The target is penicillin-insensitive murein endopeptidase from Pseudoduganella, possibly a single domain of it.

Target sequence: MEPLSQLQPHDSRSYFMLPQAPEEAGYYVHGTPPNGGGQYAHPAMMTMILFVEREWANIDHRKFGVGNISLANGPEYKKHESHKNGLQVDIRPIRKDGRREAVYWYQADDYDQVATGKLIALFHAYPGVHRILFNDKHASPFVTPFKDHDHHFHVELTV

Starting minibinder sequence: NTLEKILDVLRILAESFVEFGEPIDEEVFESDVDSLIEYYDASEEDAKEARKEMKRIVREAKKLQ

All structures and binding outcomes here are computer predictions, not measurements.

## Variant 1

What do Asp32Thr and Leu36Pro, both in the binder's second helix, do to the starting design?

Result: Predicted binding is much stronger, and this variant becomes the incumbent, the design to beat. The start cannot be placed reliably on the target. Now Thr32 touches and hydrogen-bonds to the target's Asp150, while Pro36 rests against its Tyr106. Removing a negative charge near Asp150 plausibly helps, though either substitution could be responsible.

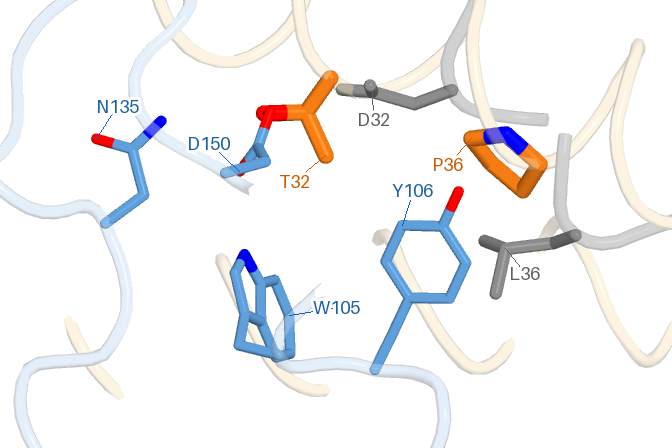
Asp32Thr and Leu36Pro near the target's Tyr106 and Asp150, with old side chains gray, new ones orange and target residues blue. In every panel, a dashed line is a polar contact in that particular model; the text follows the consensus of the predictions, so the two can differ.

## Variant 2

How does the incumbent respond to Phe20Met in the first helix and Val28Thr in the second?

Result: The pair is computed to be strongly unfavorable, leaving no dependable binding arrangement. In the incumbent, Phe20 lies against the target's Lys137 and His138, and Val28 against its Pro145 and Phe146. Losing a flat ring and putting a hydroxyl into a nonpolar contact could each be costly.

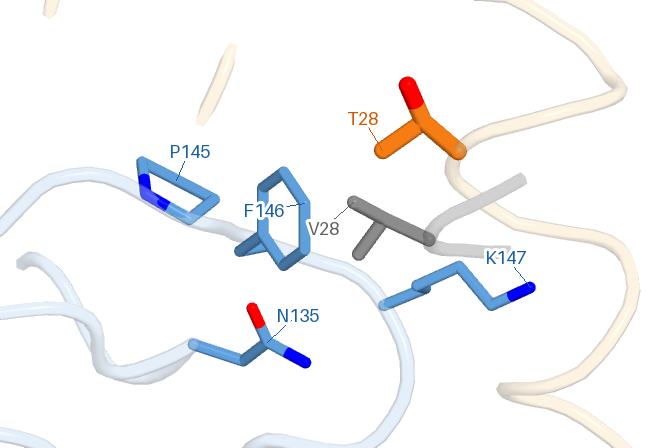
Val28Thr laid onto the earlier pose, near the target's Pro145 and Phe146.

## Variant 3

What follows from Val9Ile and Phe20Ala, both in the first helix?

Result: Predicted binding is weaker. Ile9 meets the target's Trp105 and Tyr106 just as valine does, but Ala20 keeps Lys137 and no longer reaches His138. The binder's Ser16 picks up that histidine, while its Ser35 loses its hold on the target's Tyr106. The missing ring is the likelier cause.

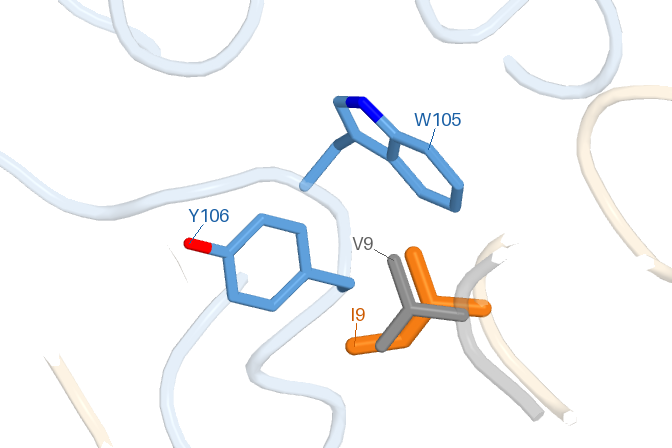
Val9Ile beside the target's Trp105 and Tyr106.

## Variant 4

What if Val9Ile is paired with nearby Ile12Trp?

Result: Predicted binding is about the same, so the incumbent stays. Ile9 keeps valine's partners, and Trp12 extends from the target's Trp105 to its His138 as well. However, the binder's Glu19 loses its hydrogen bond to His138, and its Ser35 parts from the target's Tyr106. Gains and losses may cancel.

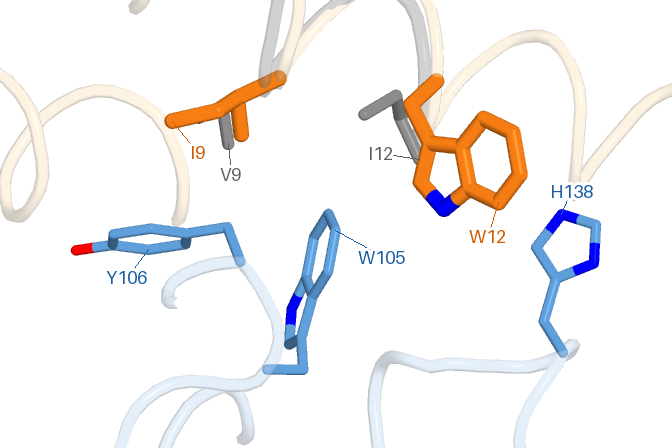
Val9Ile and Ile12Trp with the target's Trp105, Tyr106 and His138.

## Variant 5

How do Phe20Glu and, in the second helix, Glu27Gln fare?

Result: This combination is computed to be unfavorable. Glu20 touches the target's Lys137 without a salt bridge and gives up His138, which the binder's Ser16 now meets. Neutral Gln27 only grazes the target's Lys147, where glutamate sits closely. An acid near one lysine apparently cannot offset losing both the ring and the acid near another.

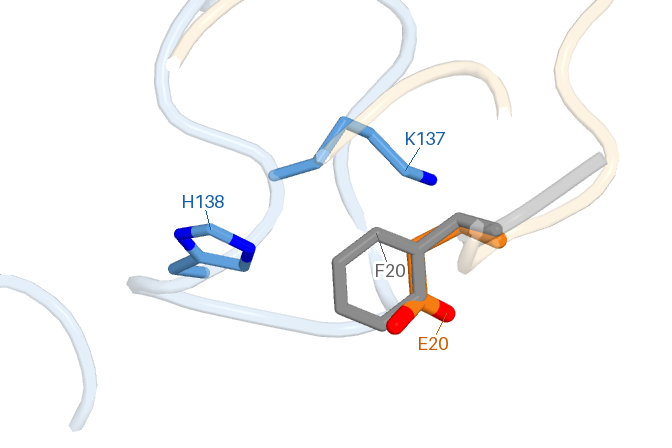
Phe20Glu next to the target's Lys137 and His138.

## Variant 6

What is the effect of Glu27Asp and Pro36Met in the second helix?

Result: Predicted binding is stronger, and this variant becomes the incumbent. Asp27 keeps the negative charge and the contact with the target's Lys147. Met36, like proline, lies against the target's Tyr106, but adds a hydrogen bond from its own backbone. The binder's Thr32 and Tyr39 also gain contact with Tyr106, and Tyr39 with the target's Tyr104, although Ser35 fits less closely against Tyr106. Replacing a helix-distorting proline may seat the helix better, but the aspartate could contribute too.

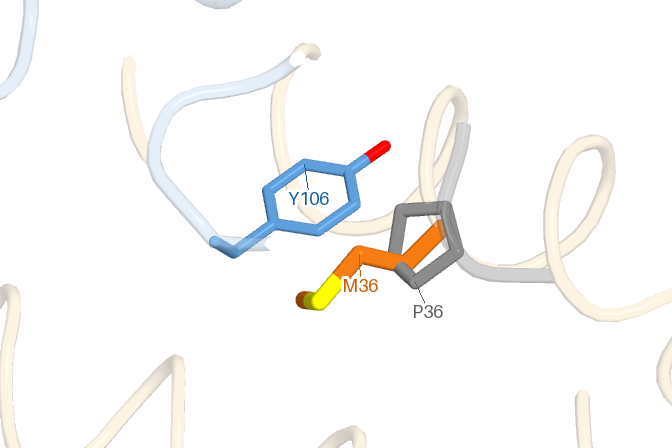
Pro36Met beside the target's Tyr106.

## Variant 7

What happens with Val28Ile and Ser31Pro, about a helical turn apart?

Result: Predicted binding is much weaker. Ile28 retains the target's Pro145 and Phe146 and adds Lys147. Pro31 still touches the target's Asp148, but lacks serine's hydrogen bond to that residue's backbone and its contact with Lys147. The binder's Asp27 and Tyr39 lose contacts too. Proline has no hydrogen to donate and may bend the helix.

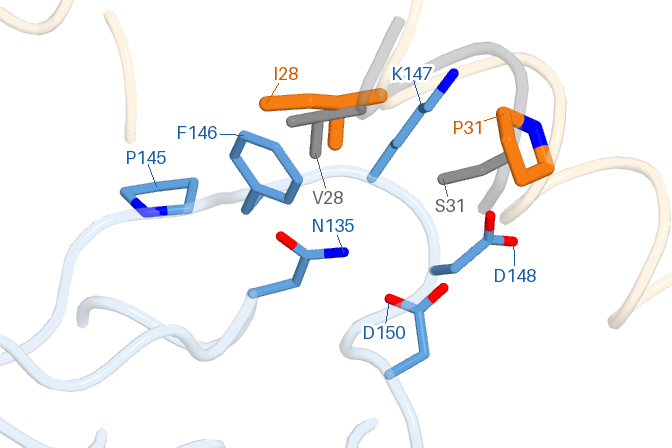
Val28Ile and Ser31Pro along the target's Pro145, Phe146, Lys147 and Asp148.

## Variant 8

Where do Phe17Ala in the first helix and Asp27Arg in the second lead?

Result: Together they are computed to be highly unfavorable, and the binder has no credible placement. Alanine removes the ring that covers the target's Pro145. Arginine brings a positive charge to where Asp27 meets the target's Lys147, so repulsion may compound the lost nonpolar contact.

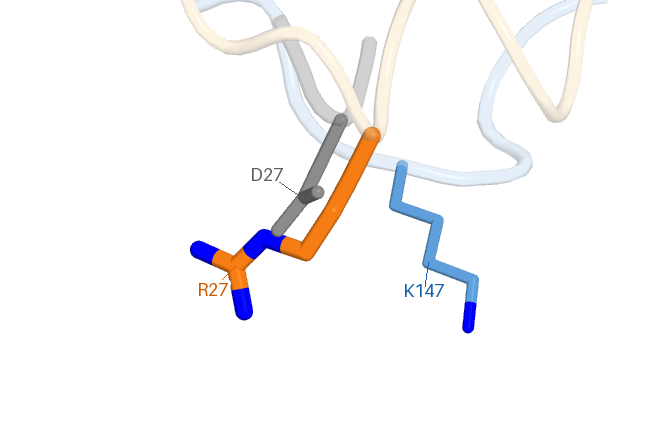
Asp27Arg near the target's Lys147.

## Variant 9

What comes of Phe20Val together with Asp27Ser?

Result: The variant has weaker predicted binding. Val20 only brushes the target's Lys137, Val143 and Pro145, and Ser27 scarcely reaches its Lys147. The binder's Leu13 moves from the target's Trp105 to Asn135, and its Glu19 loses the hydrogen bond to His138. New contacts with Lys137 from the binder's Ser16 and Glu19 seem not to compensate.

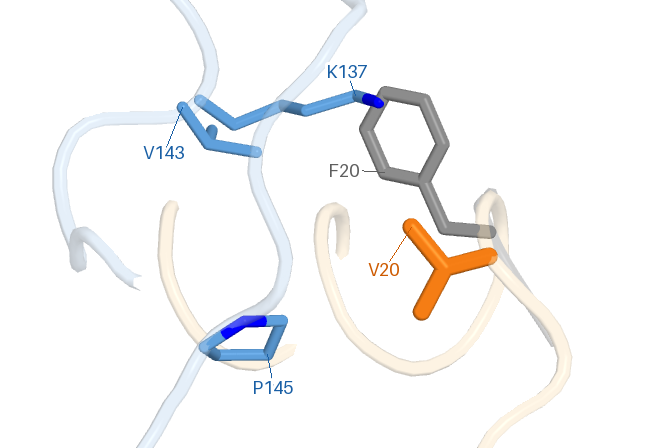
Phe20Val near the target's Lys137, Val143 and Pro145, with the old binder laid onto the new pose.

## Variant 10

What do Glu22Tyr, in the loop between the helices, and Thr32Trp do?

Result: Predicted binding falls steeply, with no reliable pose. Glu22 touches the target's Pro145 and forms a salt bridge with its Lys137, which neutral tyrosine cannot do. Thr32 fits against the target's Tyr106 and hydrogen-bonds to Asp150, in a space that may be too tight for tryptophan.

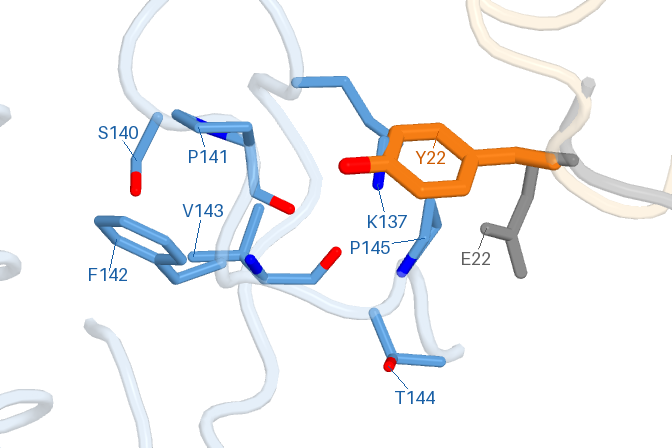
Glu22Tyr laid onto the earlier pose, near the target's Lys137, Thr144 and Pro145.

## Variant 11

How does the second helix take Val28Leu and Ser35His?

Result: These substitutions are computed to be very unfavorable, and no trustworthy complex emerges. Leucine changes the shape presented to the target's Pro145 and Phe146. Histidine replaces a small serine that touches the target's Tyr104 and hydrogen-bonds to Tyr106 through both backbone and side chain. Either could disturb a close fit.

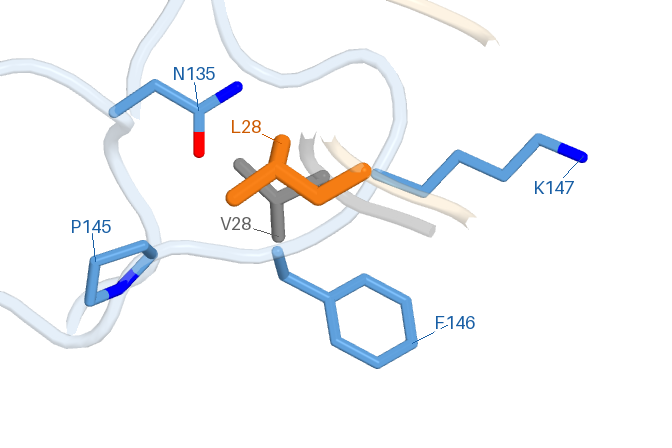
Val28Leu beside the target's Pro145 and Phe146.

## Variant 12

What is the outcome of Ser31Arg with Met36Leu?

Result: Predicted binding is far weaker, and the binder's position becomes uncertain. Arginine is much longer than the serine tucked against the target's Lys147 and Asp148, and might crowd or repel the lysine. Leucine, also present in the starting design, may fit the target's Tyr106 less well than methionine.

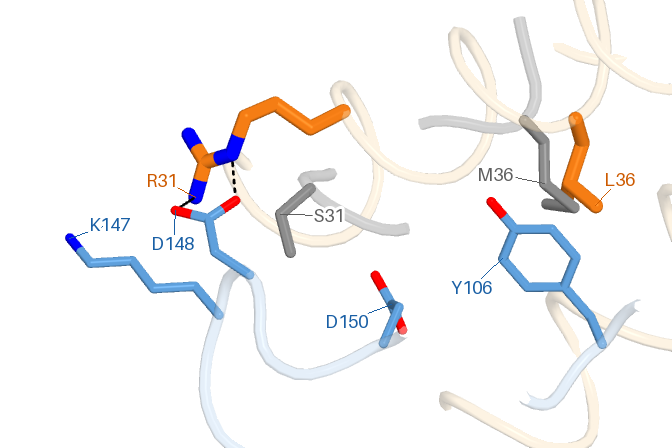
Ser31Arg and Met36Leu near the target's Tyr106, Lys147 and Asp148.

## Variant 13

What about Phe17Val and Phe20Thr in the first helix?

Result: The pair is computed to be strongly unfavorable. Val17 still touches the target's Pro145 and Thr20 its Lys137, but both Thr20 and the binder's Glu19 lose the target's His138. These small, branched side chains probably cover less surface than the rings, and they generally suit helices less well.

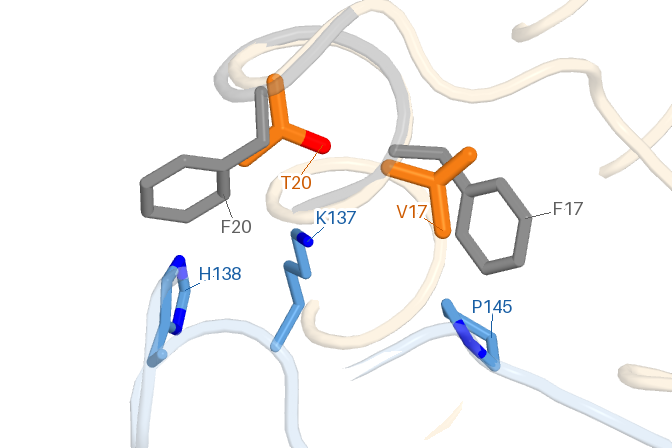
Phe17Val and Phe20Thr with the target's Lys137, His138 and Pro145.

## Variant 14

How does Val9Ile behave alongside Tyr40Ser in the second helix?

Result: Predicted binding is essentially unchanged, and the incumbent remains. Ile9 again meets the target's Trp105 and Tyr106. Ser40 gives up tyrosine's contact with Tyr106, and the binder's Ile12 and Tyr39 lose contacts with the target's aromatic residues. These contacts may be peripheral, unless isoleucine masks their loss.

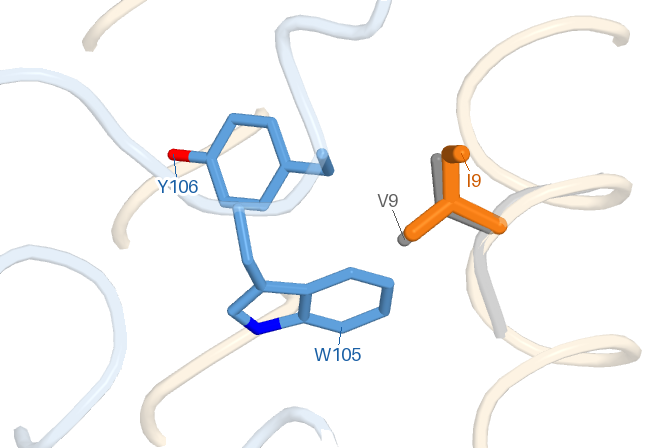
Val9Ile against the target's Trp105 and Tyr106.

## Variant 15

What happens when Ile12Arg accompanies Ser35Asp?

Result: The change is computed to be unfavorable. Arg12 only skims the target's Trp105, where isoleucine nestles. Asp35 keeps the target's Tyr104 but loses serine's hydrogen bonds to Tyr106, and sits near the target's Asp148 and Asp150, which probably repel it. The binder's Met36 also loses its backbone bond, and its Tyr39 draws away from the target's tyrosines.

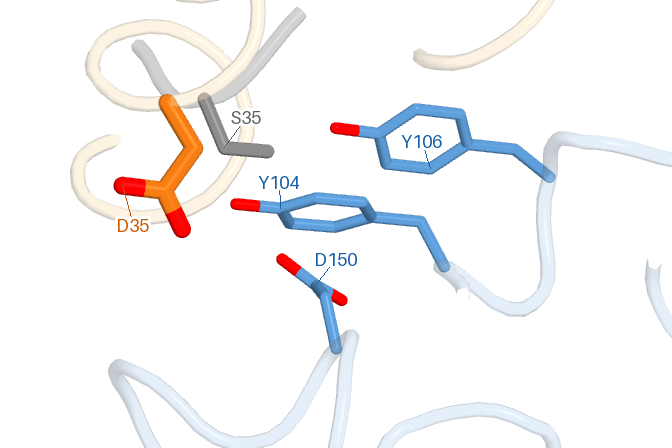
Ser35Asp among the target's Tyr104, Tyr106 and Asp150.

## Variant 16

What do Glu22Lys in the loop and Tyr39His in the second helix bring?

Result: Predicted binding weakens greatly, and the binder shifts. Lys22 touches the target's Thr144 instead of Lys137 and Pro145, so the salt bridge is gone. His39 keeps the target's Tyr106 and the hydrogen bond to Gln107, but not Tyr104. The first helix also loses contacts. Charge reversal is a plausible cause, though the smaller ring may share the blame.

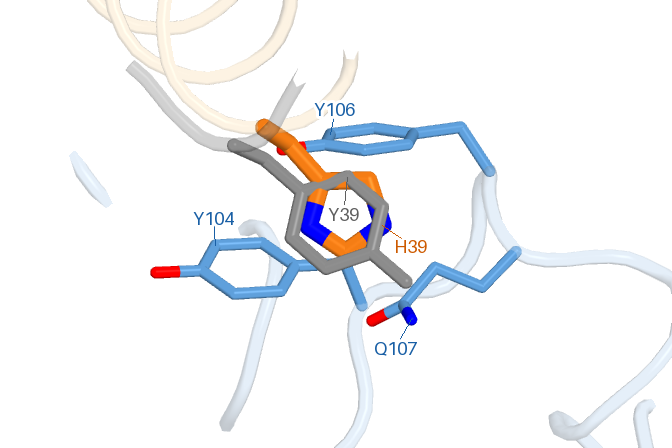
Tyr39His with the target's Tyr104, Tyr106 and Gln107.

## Variant 17

How do Phe20Arg and Tyr39Phe compare with the incumbent?

Result: They are computed to be highly unfavorable, with no convincing pose. Arginine puts a positive charge where a ring meets the target's Lys137 and His138. Phenylalanine preserves a ring for the target's Tyr104 and Tyr106, but its side chain cannot hydrogen-bond to Gln107. The two effects cannot be separated.

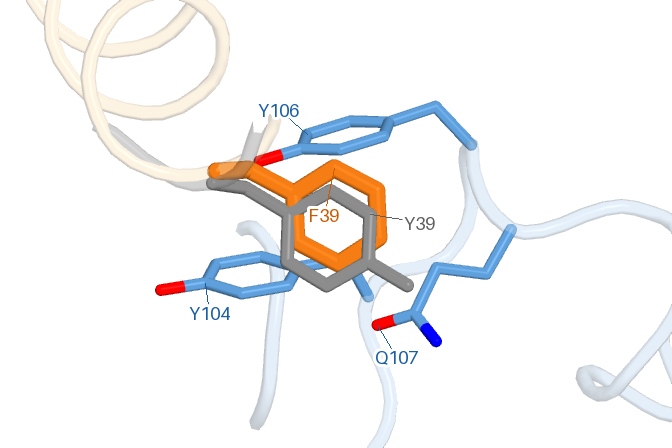
Tyr39Phe laid onto the earlier pose, near the target's Tyr104, Tyr106 and Gln107.

## Variant 18

What is the effect of Val28Phe and Ser35Trp?

Result: Predicted binding is much weaker, in an altered pose. Phe28 leaves the target's Pro145 and Phe146 for Lys147, Asp148 and Asp150. Trp35 touches the target's Tyr104, Tyr106 and Gln107 without serine's hydrogen bonds. The first helix finds the target's Asn135, but the binder's Glu19 and Phe20 lose their partners. The added bulk seems to push the binder out of register.

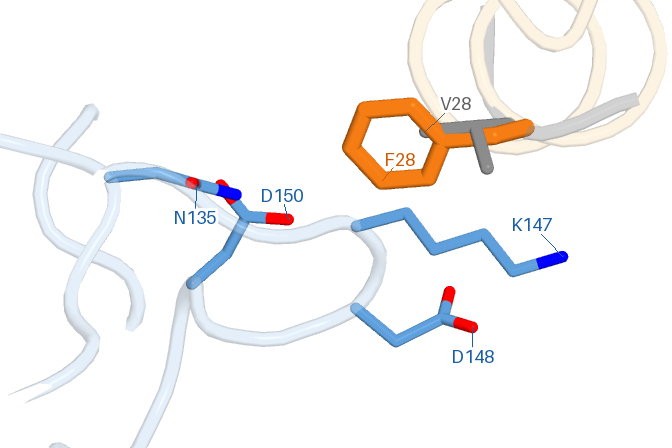
Val28Phe near the target's Lys147, Asp148 and Asp150, with the old binder laid onto the new pose.

## Variant 19

What follows from Glu22Val combined with Met36Leu?

Result: The combination is computed to be strongly unfavorable, and no dependable pose remains. Valine cannot form the salt bridge to the target's Lys137, and leucine again replaces methionine against its Tyr106. Each also echoes an earlier steep decline, so neither can be singled out.

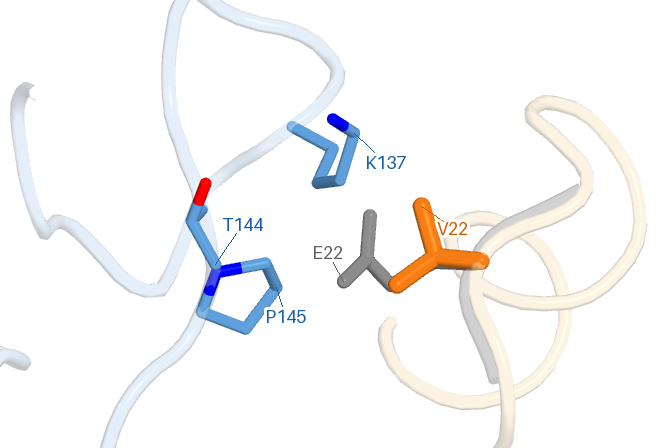
Glu22Val laid onto the earlier pose, near the target's Lys137, Thr144 and Pro145.

## What this target wants

The best design is variant 6, which differs from the start by Glu27Asp, Asp32Thr and Leu36Met. It has a confidently modelled interface and far stronger predicted binding.

Final sequence: NTLEKILDVLRILAESFVEFGEPIDEDVFESTVDSMIEYYDASEEDAKEARKEMKRIVREAKKLQ

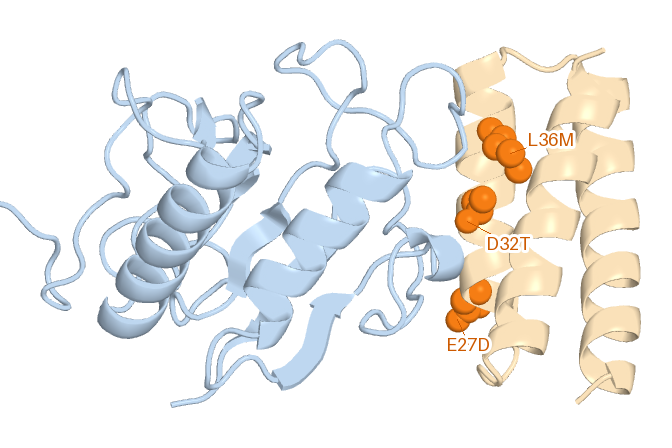
The final complex, with the target pale blue, the binder pale orange and side chains that differ from the start as orange spheres.

Because substitutions come in pairs, preferences at single positions are inferences. Along the second helix, the predictions favor a compact Val28 against the target's Pro145 and Phe146, and small hydroxyl-bearing residues at 31, 32 and 35, which hydrogen-bond to the target's Asp148 backbone, Asp150 and Tyr106, respectively. They favor the binder's Met36 and Tyr39 against the target's Tyr106, with Tyr39 also bonding to Gln107.

In the first helix and loop, the predictions favor the binder's Phe17 on the target's Pro145, and its Phe20 on Lys137 and His138, with Glu19 hydrogen-bonding to the histidine. Nonpolar residues at binder positions 9, 12 and 13 cover the target's Trp105. Positions 9, 12 and 40 appear to allow some variation. Acids are favored at binder positions 22 and 27, facing the target's Lys137 and Lys147.

The predictions argue against positive charges near those lysines, acids at 32 or 35 near the target's aspartates, extra bulk at 28, 31, 32 or 35, proline at 31, leucine at 36, and giving up the phenylalanine rings at 17 and 20.